Interviewer: The target is a MarR family winged helix-turn-helix transcriptional regulator from Lactobacillaceae.

Target sequence: MYFQISKYLGAIYRKSKIEINQQIQDLGVRATQGDLILFINDNPGLTQKQISKMMVLDASLVGRDIQKLIDNAYVIRHSTVQGYRTNSIFLTDKGVKLAHTLQAIIESWWYNCLSQDKSVDEPALAVQLANLYHNVIDLKP

Starting binder, a nanobody, numbered straight along the chain: EVQLVESGGGLVQTGDSLRLSCAASGSIFAIYSLAWFRQAPGKQRELVARVNTFGITEYADFAKVRFTISRDTAKQTVYLQMSSLRPEDTAVYYCAVGVSYDQYWGQGTQVTVSS

Here is the predicted structure of the unmutated complex.
């Protein structure tokens, strides 16, 4: 059974990225950069290291994508927290507007995907996935 | 069936402490970062503090020393511990989903600090 979980999660994720990329081509970002924008929108003020760890992404990849988003004026790096030089990551107003557009597209994709099978308990699925995520993401050694 | 229910507000004296509670229902507590906002009369709503699902916190500058946000997973509750209260802390305090608070807000709880 466990291999089937890996097989289906991987396929569903890849399909979602392919179809979302097709829908966002004219916005000038890739679906994976869109995930980063949405994550920052939900979790503003994190460092780049914290973002990489919580999204389970390669730190070099996150660094390059954050820099591209800064260069395009979607993201700003802030160093003013408590007088320490903290590289806290936030969206700009432009980034927030893009995040709202991306959120609508991703919500629609999942709504259409899940509504095809009325037997899925959507709140329970979301909670179970969130619980599994926390089990695999341990910020403590 | 989204529900964020604030409690623990009231009338207190300058220098008192007060703990606000935000009970979250359904999947909200498990999925979203949660935050406290406040709105004083005639002012815009402002962030006080937020906590993500890992327990990582962020505070507005005015809150960093005197206020503490925390999560209780067993009770699905987020707390705001306020200490050394001042009259300028008088406001309605709202629990909300992190920065996406245009979707899910509580009704608010009044905190009044008299001199």
């Amino acid at each position: 059974m466990y291999f089937q979980i890996s097989k289906y999660l991987g396929a569903i994720y890849r399909k979602s990225k392919i179809e979302i990329n097709q829908q966002i081509q004219d916005l000038g970002v890739r679906a994976t950069q869109g995930d980063l924008i949405l994550f920052i929108n939900d979790n503003p003020g994190l460092t780049q290291k914290q973002i990489s760890k919580m999204m389970v992404l390669d730190a070099s990849l996150v660094g390059r994508d954050i820099q591209k988003l800064i260069d395009n004026a979607y993201v700003i790096r802030h160093s003013t927290v408590q007088g320490y030089r903290t590289n806290s990551i936030f969206l700009t107003d432009k980034g927030v507007k893009l995040a709202h557009t991306l959120q609508a597209i991703i919500e629609s994709w999942w709504y259409n995907c899940l509504s095809q099978d009325k037997s899925v308990d959507e709140p329970a699925l979301a909670v179970q996935l969130a619980n599994l995520y926390h089990n695999v993401i341990d910020l403590k050694p | 069936e989204v529900q964020l229910v604030e409690s623990g507000g009231g009338l207190v004296q300058t220098g008192d402490s007060l703990r606000l509670s935000c009970a979250a229902s359904g999947s909200i507590f498990a999925i979203y970062s949660l935050a406290w906002f406040r709105q004083a009369p005639g002012k815009q709503r402002e962030l006080v503090a937020r906590v993500n699902t890992f327990g990582i916190t962020e505070y507005a500058d005015f809150a960093k020393v005197r206020f503490t946000i925390s999560r209780d997973t067993a009770k699905q509750t987020v707390y705001l511990q306020m200490s050394s209260l001042r009259p300028e802390d008088t406001a309605v305090y709202y629990c909300a989903v992190g920065v996406s608070y245009d979707q899910y807000w509580g009704q608010g709880t009044q905190v009044t600090v008299s001199s």

All the structures and binding effects we discuss are computed predictions; none has been measured.

Trial 1 makes two changes to the starting binder: I56F in CDR2 and V99W in CDR3. If these were the only differences, would binding stay the same?

Designer: No, it is predicted to increase, so this variant becomes the current lead. In the starting binder, Ile56 touches only Leu46 of the target, and Val99 rests against Asn41. Phe56 keeps Leu46 and adds Gln50, Leu139, Lys140 and Pro141, while Trp99 keeps Asn41 and adds Pro44. The likely reason is that larger aromatic side chains cover more of the target's surface. The two changes came together, so the gain can't be divided between them.

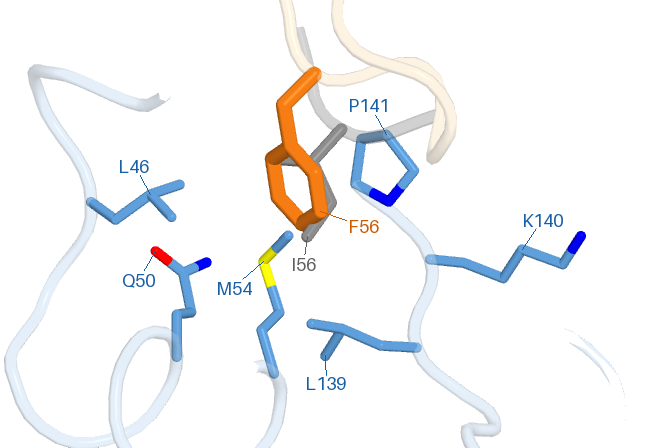
I56F in close-up, with the old side chain in gray, the new one in orange and target residues in blue, among them Leu46, Gln50, Leu139 and Pro141. In every panel, a dashed line is a polar contact in that particular model; the text counts only contacts that most of the models share.

Interviewer: Trial 2 changes the current lead with G55R in CDR2 and Y101R in CDR3. Does this variant bind the target more or less avidly?

Designer: Far less avidly, by prediction, so the lead stays. Gly55 only grazes the target's Pro141, but Tyr101 lies against Val96 and His100. The model can't place the double variant reliably, so there are no new contacts to read. Perhaps two added positive charges, one of them replacing an aromatic ring, suit this surface poorly. Which change matters more is unknown.

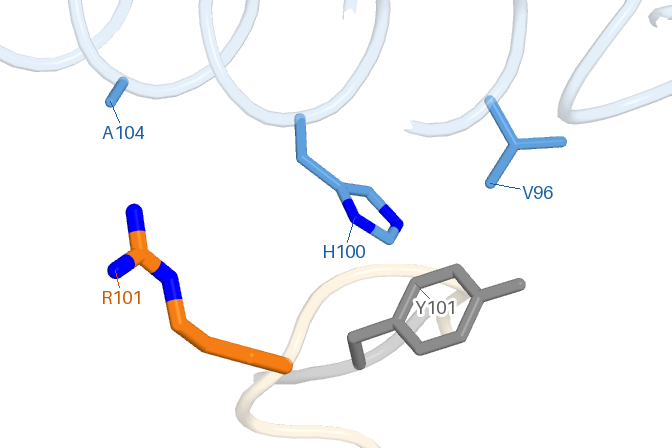
Y101R in close-up, with target residues Val96, His100 and Ala104.

Interviewer: Trial 3 pairs I31W in CDR1 with E58Y in CDR2. Is the target predicted to be bound less tightly?

Designer: No, about equally tightly, and the current lead is kept. Ile31 sits on the target's Ala126 and Val127; Trp31 keeps only Ala126, and neighboring Ala30 loses Val127 as well. Elsewhere, Glu58 gives up Pro44 and Tyr58 meets Phe90 instead, while the backbone of Ser33 gains a hydrogen bond to Asp42. The gains and losses may roughly cancel.

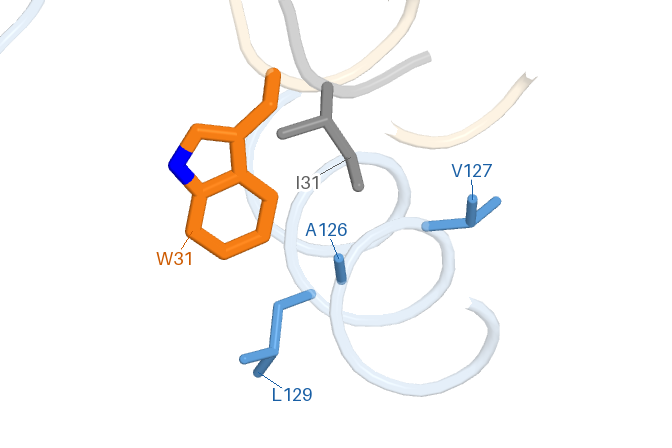
I31W in close-up, with target residues Ala126, Val127 and Leu129.

Interviewer: Trial 4 combines S33T in CDR1 with F54Y in CDR2. How do they alter the interaction?

Designer: It is predicted to be greatly diminished, so the lead stands. Ser33 has only light contact with Asp42 and Asn43. Phe54 is far more buried in the interface, against Met54, Tyr133, His134, Ile137 and Leu139 of the target. The variant has no dependable modelled pose. One possibility is that tyrosine's extra hydroxyl fits badly in that largely greasy setting, but the threonine could also contribute.

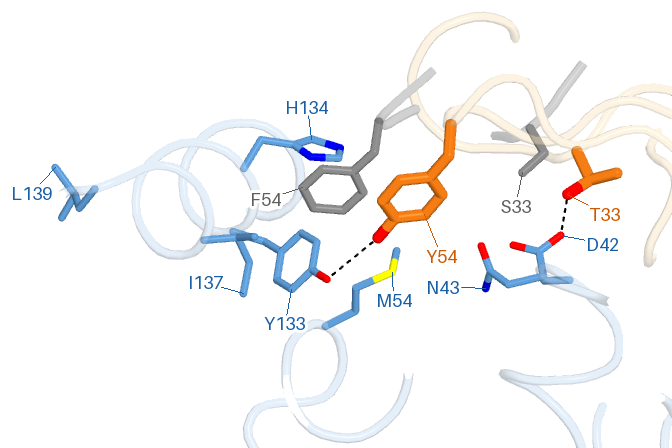
F54Y and S33T in close-up, with target residues including Asp42, Asn43, Met54, Tyr133 and Leu139.

Interviewer: Trial 5 makes N52Y and F54A, both in CDR2. Is that a neutral pair as far as binding goes?

Designer: No, it is strongly detrimental in the predictions, and the current lead remains. Asn52 hydrogen-bonds to the target's Asn43, and Phe54 has the broad contact just described. Alanine is too small to fill phenylalanine's place, which probably costs much of that contact. Tyr52 may also disturb the Asn43 bond, but the model gives no trustworthy pose to check.

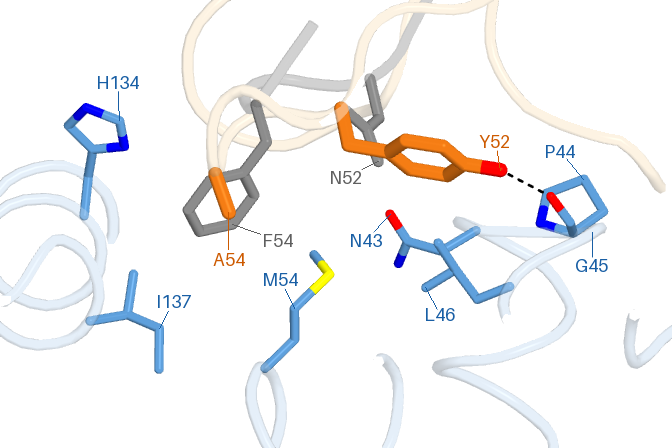
F54A and N52Y in close-up, with target residues including Asn43, Leu46, Met54, His134 and Ile137.

Interviewer: Trial 6 tries N52L in CDR2 together with W99S in CDR3. Does this hurt the binder's binding?

Designer: Yes, the predicted loss is large, and the lead is unchanged. Leucine can't make a side-chain hydrogen bond, so the link from Asn52 to the target's Asn43 should go. Trp99 rests on Asn41 and Pro44, and serine offers much less surface there. With no reliable pose for the pair, their shares of the loss stay unresolved.

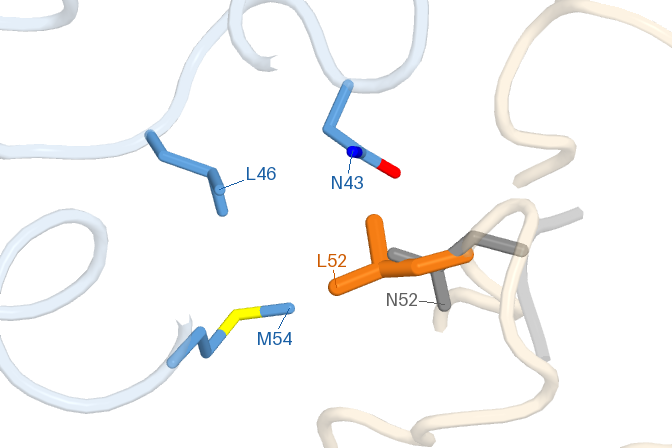
N52L in close-up, with target residues Asn43, Leu46 and Met54.

Interviewer: Trial 7 makes F56I in CDR2, restoring the starting residue, and Y101K in CDR3. Would binding remain the same?

Designer: No, it is predicted to decrease, though less drastically than in the trials with large losses. The current lead holds. Phe56 covers Leu46, Gln50, Leu139, Lys140 and Pro141, and Tyr101 sits against Val96 and His100. Both changes remove an aromatic ring, which may explain the drop. The pose is too uncertain to show what replaces those contacts, or which change costs more.

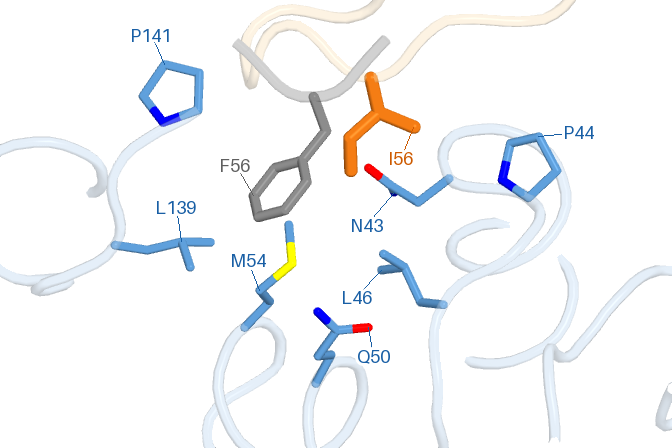
F56I in close-up, with target residues including Leu46, Gln50, Met54, Leu139 and Pro141.

Interviewer: Trial 8 brings back F54Y in CDR2, now with S33R in CDR1. Is this variant more or less avid than the current lead?

Designer: Far less avid, according to the predictions, so it is not carried forward. Ser33 lies near the target's Asp42, where a positive charge might look attractive, yet the pair gets no confident placement. F54Y is common to this trial and trial 4, which makes it a suspect. Still, Ser33 was replaced both times, so neither position is isolated.

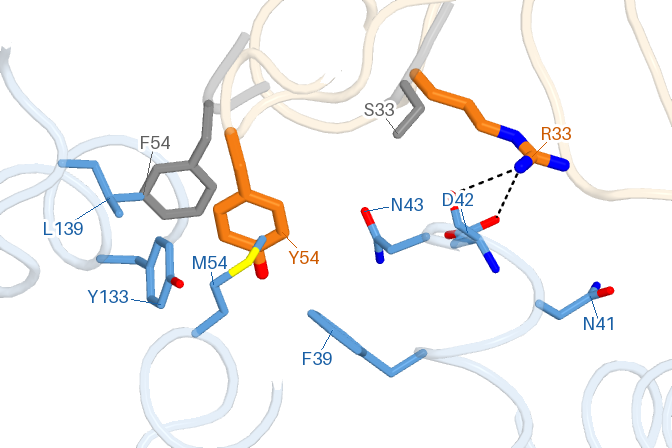
F54Y and S33R in close-up, with target residues including Asn41, Asp42, Asn43, Met54 and Tyr133.

Interviewer: Trial 9 makes R50P in CDR2 and Y101S in CDR3. Will the target be bound less tightly?

Designer: No, the prediction is about equal tightness, and the current lead is retained. Pro50 still rests on the target's Pro44, as Arg50 did. Ser101 loses steady contact with Val96 and His100, while Glu58 picks up Gly45. So the arginine's charge and the tyrosine's ring both seem dispensable here, at least in this combination.

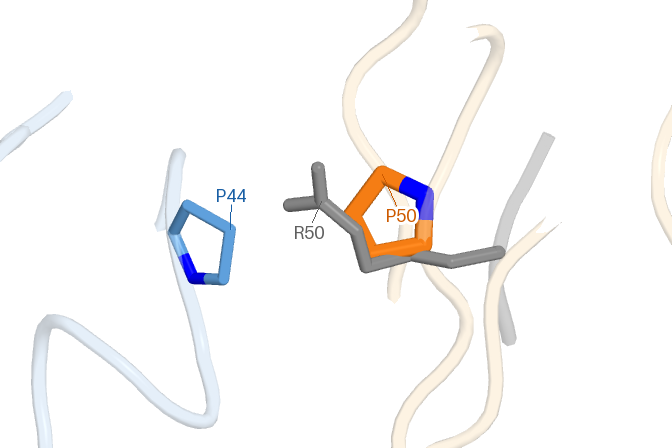
R50P in close-up, with target residue Pro44.

Interviewer: Trial 10 joins A30Y in CDR1 with F54Q in CDR2. What do they do to the interaction?

Designer: They are predicted to diminish it severely, and the lead stays put. Ala30 makes a small contact with the target's Val127. Phe54 again has the larger role, against Met54, Tyr133, His134, Ile137 and Leu139. Glutamine is polar and has no ring, so it is probably a poor substitute there. Tyr30 may add to the trouble, but the model offers no reliable pose.

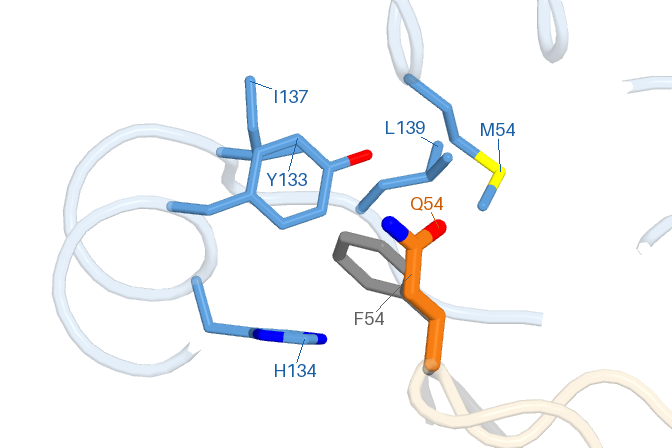
F54Q in close-up, laid onto the earlier design's pose, with target residues Met54, Tyr133, His134, Ile137 and Leu139.

Interviewer: Trial 11 makes I31L in CDR1 and G55L in CDR2. Is this a neutral combination?

Designer: No, it is predicted to be highly detrimental, so the lead is kept. Ile31 touches the target's Ala126 and Val127, and leucine is a close relative in size and greasiness. Gly55, which just brushes Pro141, gains a whole side chain. That added bulk is the more obvious suspect, but without a dependable pose this remains a guess.

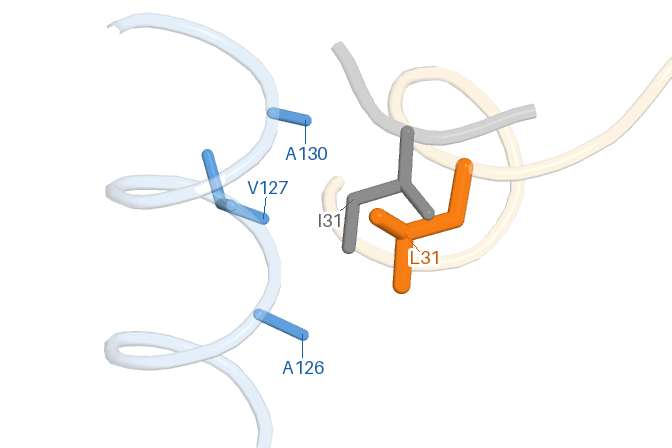
I31L in close-up, with target residues Ala126, Val127 and Ala130.

Interviewer: Trial 12 puts S33I in CDR1 alongside F56W in CDR2. Does that hurt binding?

Designer: Yes, badly, by prediction, and the current lead survives. Ser33 is small and polar beside the target's Asp42 and Asn43; isoleucine is bulkier and can't hydrogen-bond through its side chain. Phe56 already covers Leu46, Gln50, Leu139, Lys140 and Pro141, and tryptophan may be too large for that space. The uncertain pose leaves both explanations open.

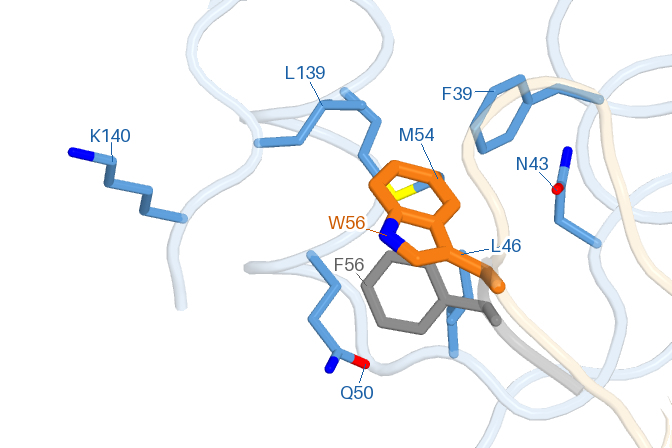
F56W in close-up, with target residues including Asn43, Leu46, Gln50, Leu139 and Lys140.

Interviewer: Trial 13 changes CDR1 twice, with S27W and I31L. Would binding be the same as for the current lead?

Designer: No, it is predicted to increase, and this variant takes over as the current lead. Ser27 only skims the target's Pro123 and Val127, whereas Trp27 settles firmly against Pro123. Leu31 keeps both Ala126 and Val127. The extra aromatic surface at 27 is a plausible source of the gain, though the pair was not split. I31L is evidently tolerated here, which deepens the suspicion about G55L in trial 11.

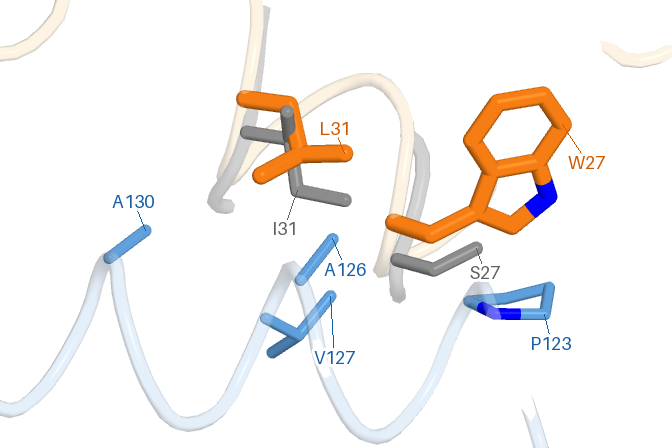
I31L and S27W in close-up, with target residues Pro123, Ala126, Val127 and Ala130.

Interviewer: Trial 14 builds on that with R50T and E58S, both in CDR2. Does the variant bind more or less avidly?

Designer: More avidly, the predictions say, so it becomes the current lead. The contacts don't explain why. Thr50 touches the target's Pro44 more lightly than Arg50 did, Ser58 has only slight contact with Pro44, Gly45 and Phe90, and a hydrogen bond from Ser33 to Asp42 disappears. What can be said is that two opposite charges leave the binder together, without evident harm.

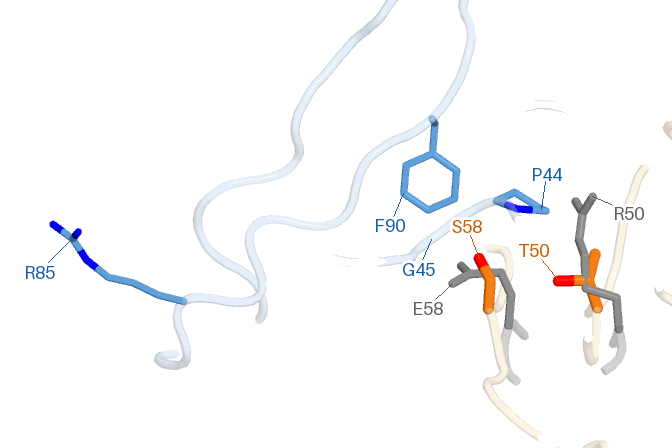
E58S and R50T in close-up, with target residues Pro44, Gly45, Arg85 and Phe90.

Interviewer: Trial 15 makes G98P and W99V, both in CDR3. Will the target be bound less tightly?

Designer: No, more tightly, by prediction, and the variant replaces the current lead. Residue 98 has no steady target contact before or after. Trp99 gives up Pro44 and its backbone hydrogen bond to Asn41; Val99 instead meets Asp42, and its backbone bonds to Gln103. Tyr101 loses Gln103. Proline may help by stiffening the loop, but that is only an inference.

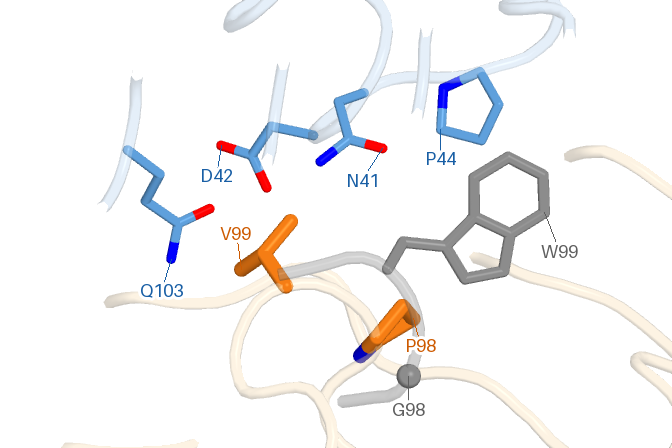
W99V and G98P in close-up, with target residues Asn41, Asp42, Pro44 and Gln103.

Interviewer: Which design is the overall best?

Designer: The trial 15 variant, predicted to bind far better than the starting binder. It differs by S27W, I31L, R50T, I56F, E58S and G98P; residue 99 is valine again.

Final binder sequence: EVQLVESGGGLVQTGDSLRLSCAASGWIFALYSLAWFRQAPGKQRELVATVNTFGFTSYADFAKVRFTISRDTAKQTVYLQMSSLRPEDTAVYYCAVPVSYDQYWGQGTQVTVSS

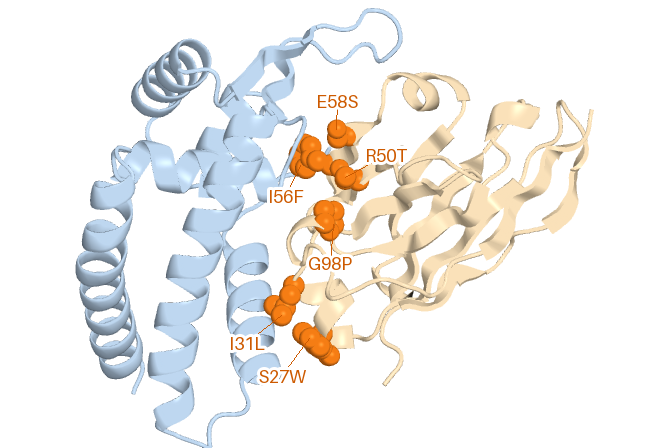
The whole final complex, with the target in pale blue, the binder in pale orange and the changed side chains as orange spheres.

Interviewer: So what does this target want from a binder?

Designer: The predictions favor a greasy, aromatic CDR2. Phe54 faces Met54, Tyr133, His134, Ile137 and Leu139, and every variant replacing it, with tyrosine, alanine or glutamine, fares far worse, though always with a second change. Phe56 suits the patch around Leu46 and Pro141; isoleucine and tryptophan there both appear in weaker pairs. Keep Asn52 for its bond to Asn43, and keep position 55 as glycine, since the arginine and leucine pairs both do badly.

In CDR1, the predictions favor tryptophan at 27 against Pro123, a medium-sized greasy residue at 31, and small, polar Ser33 near Asp42. Larger replacements at 33 appear only in losing pairs, so that advice is tentative.

Positions 50 and 58 need no charge. At 99, valine works beside Pro98, while serine appears in a losing pair. Tyr101 touches His100 but may be dispensable, since serine is tolerated in one pair; lysine and arginine there are best avoided, with the same doubt about their partners.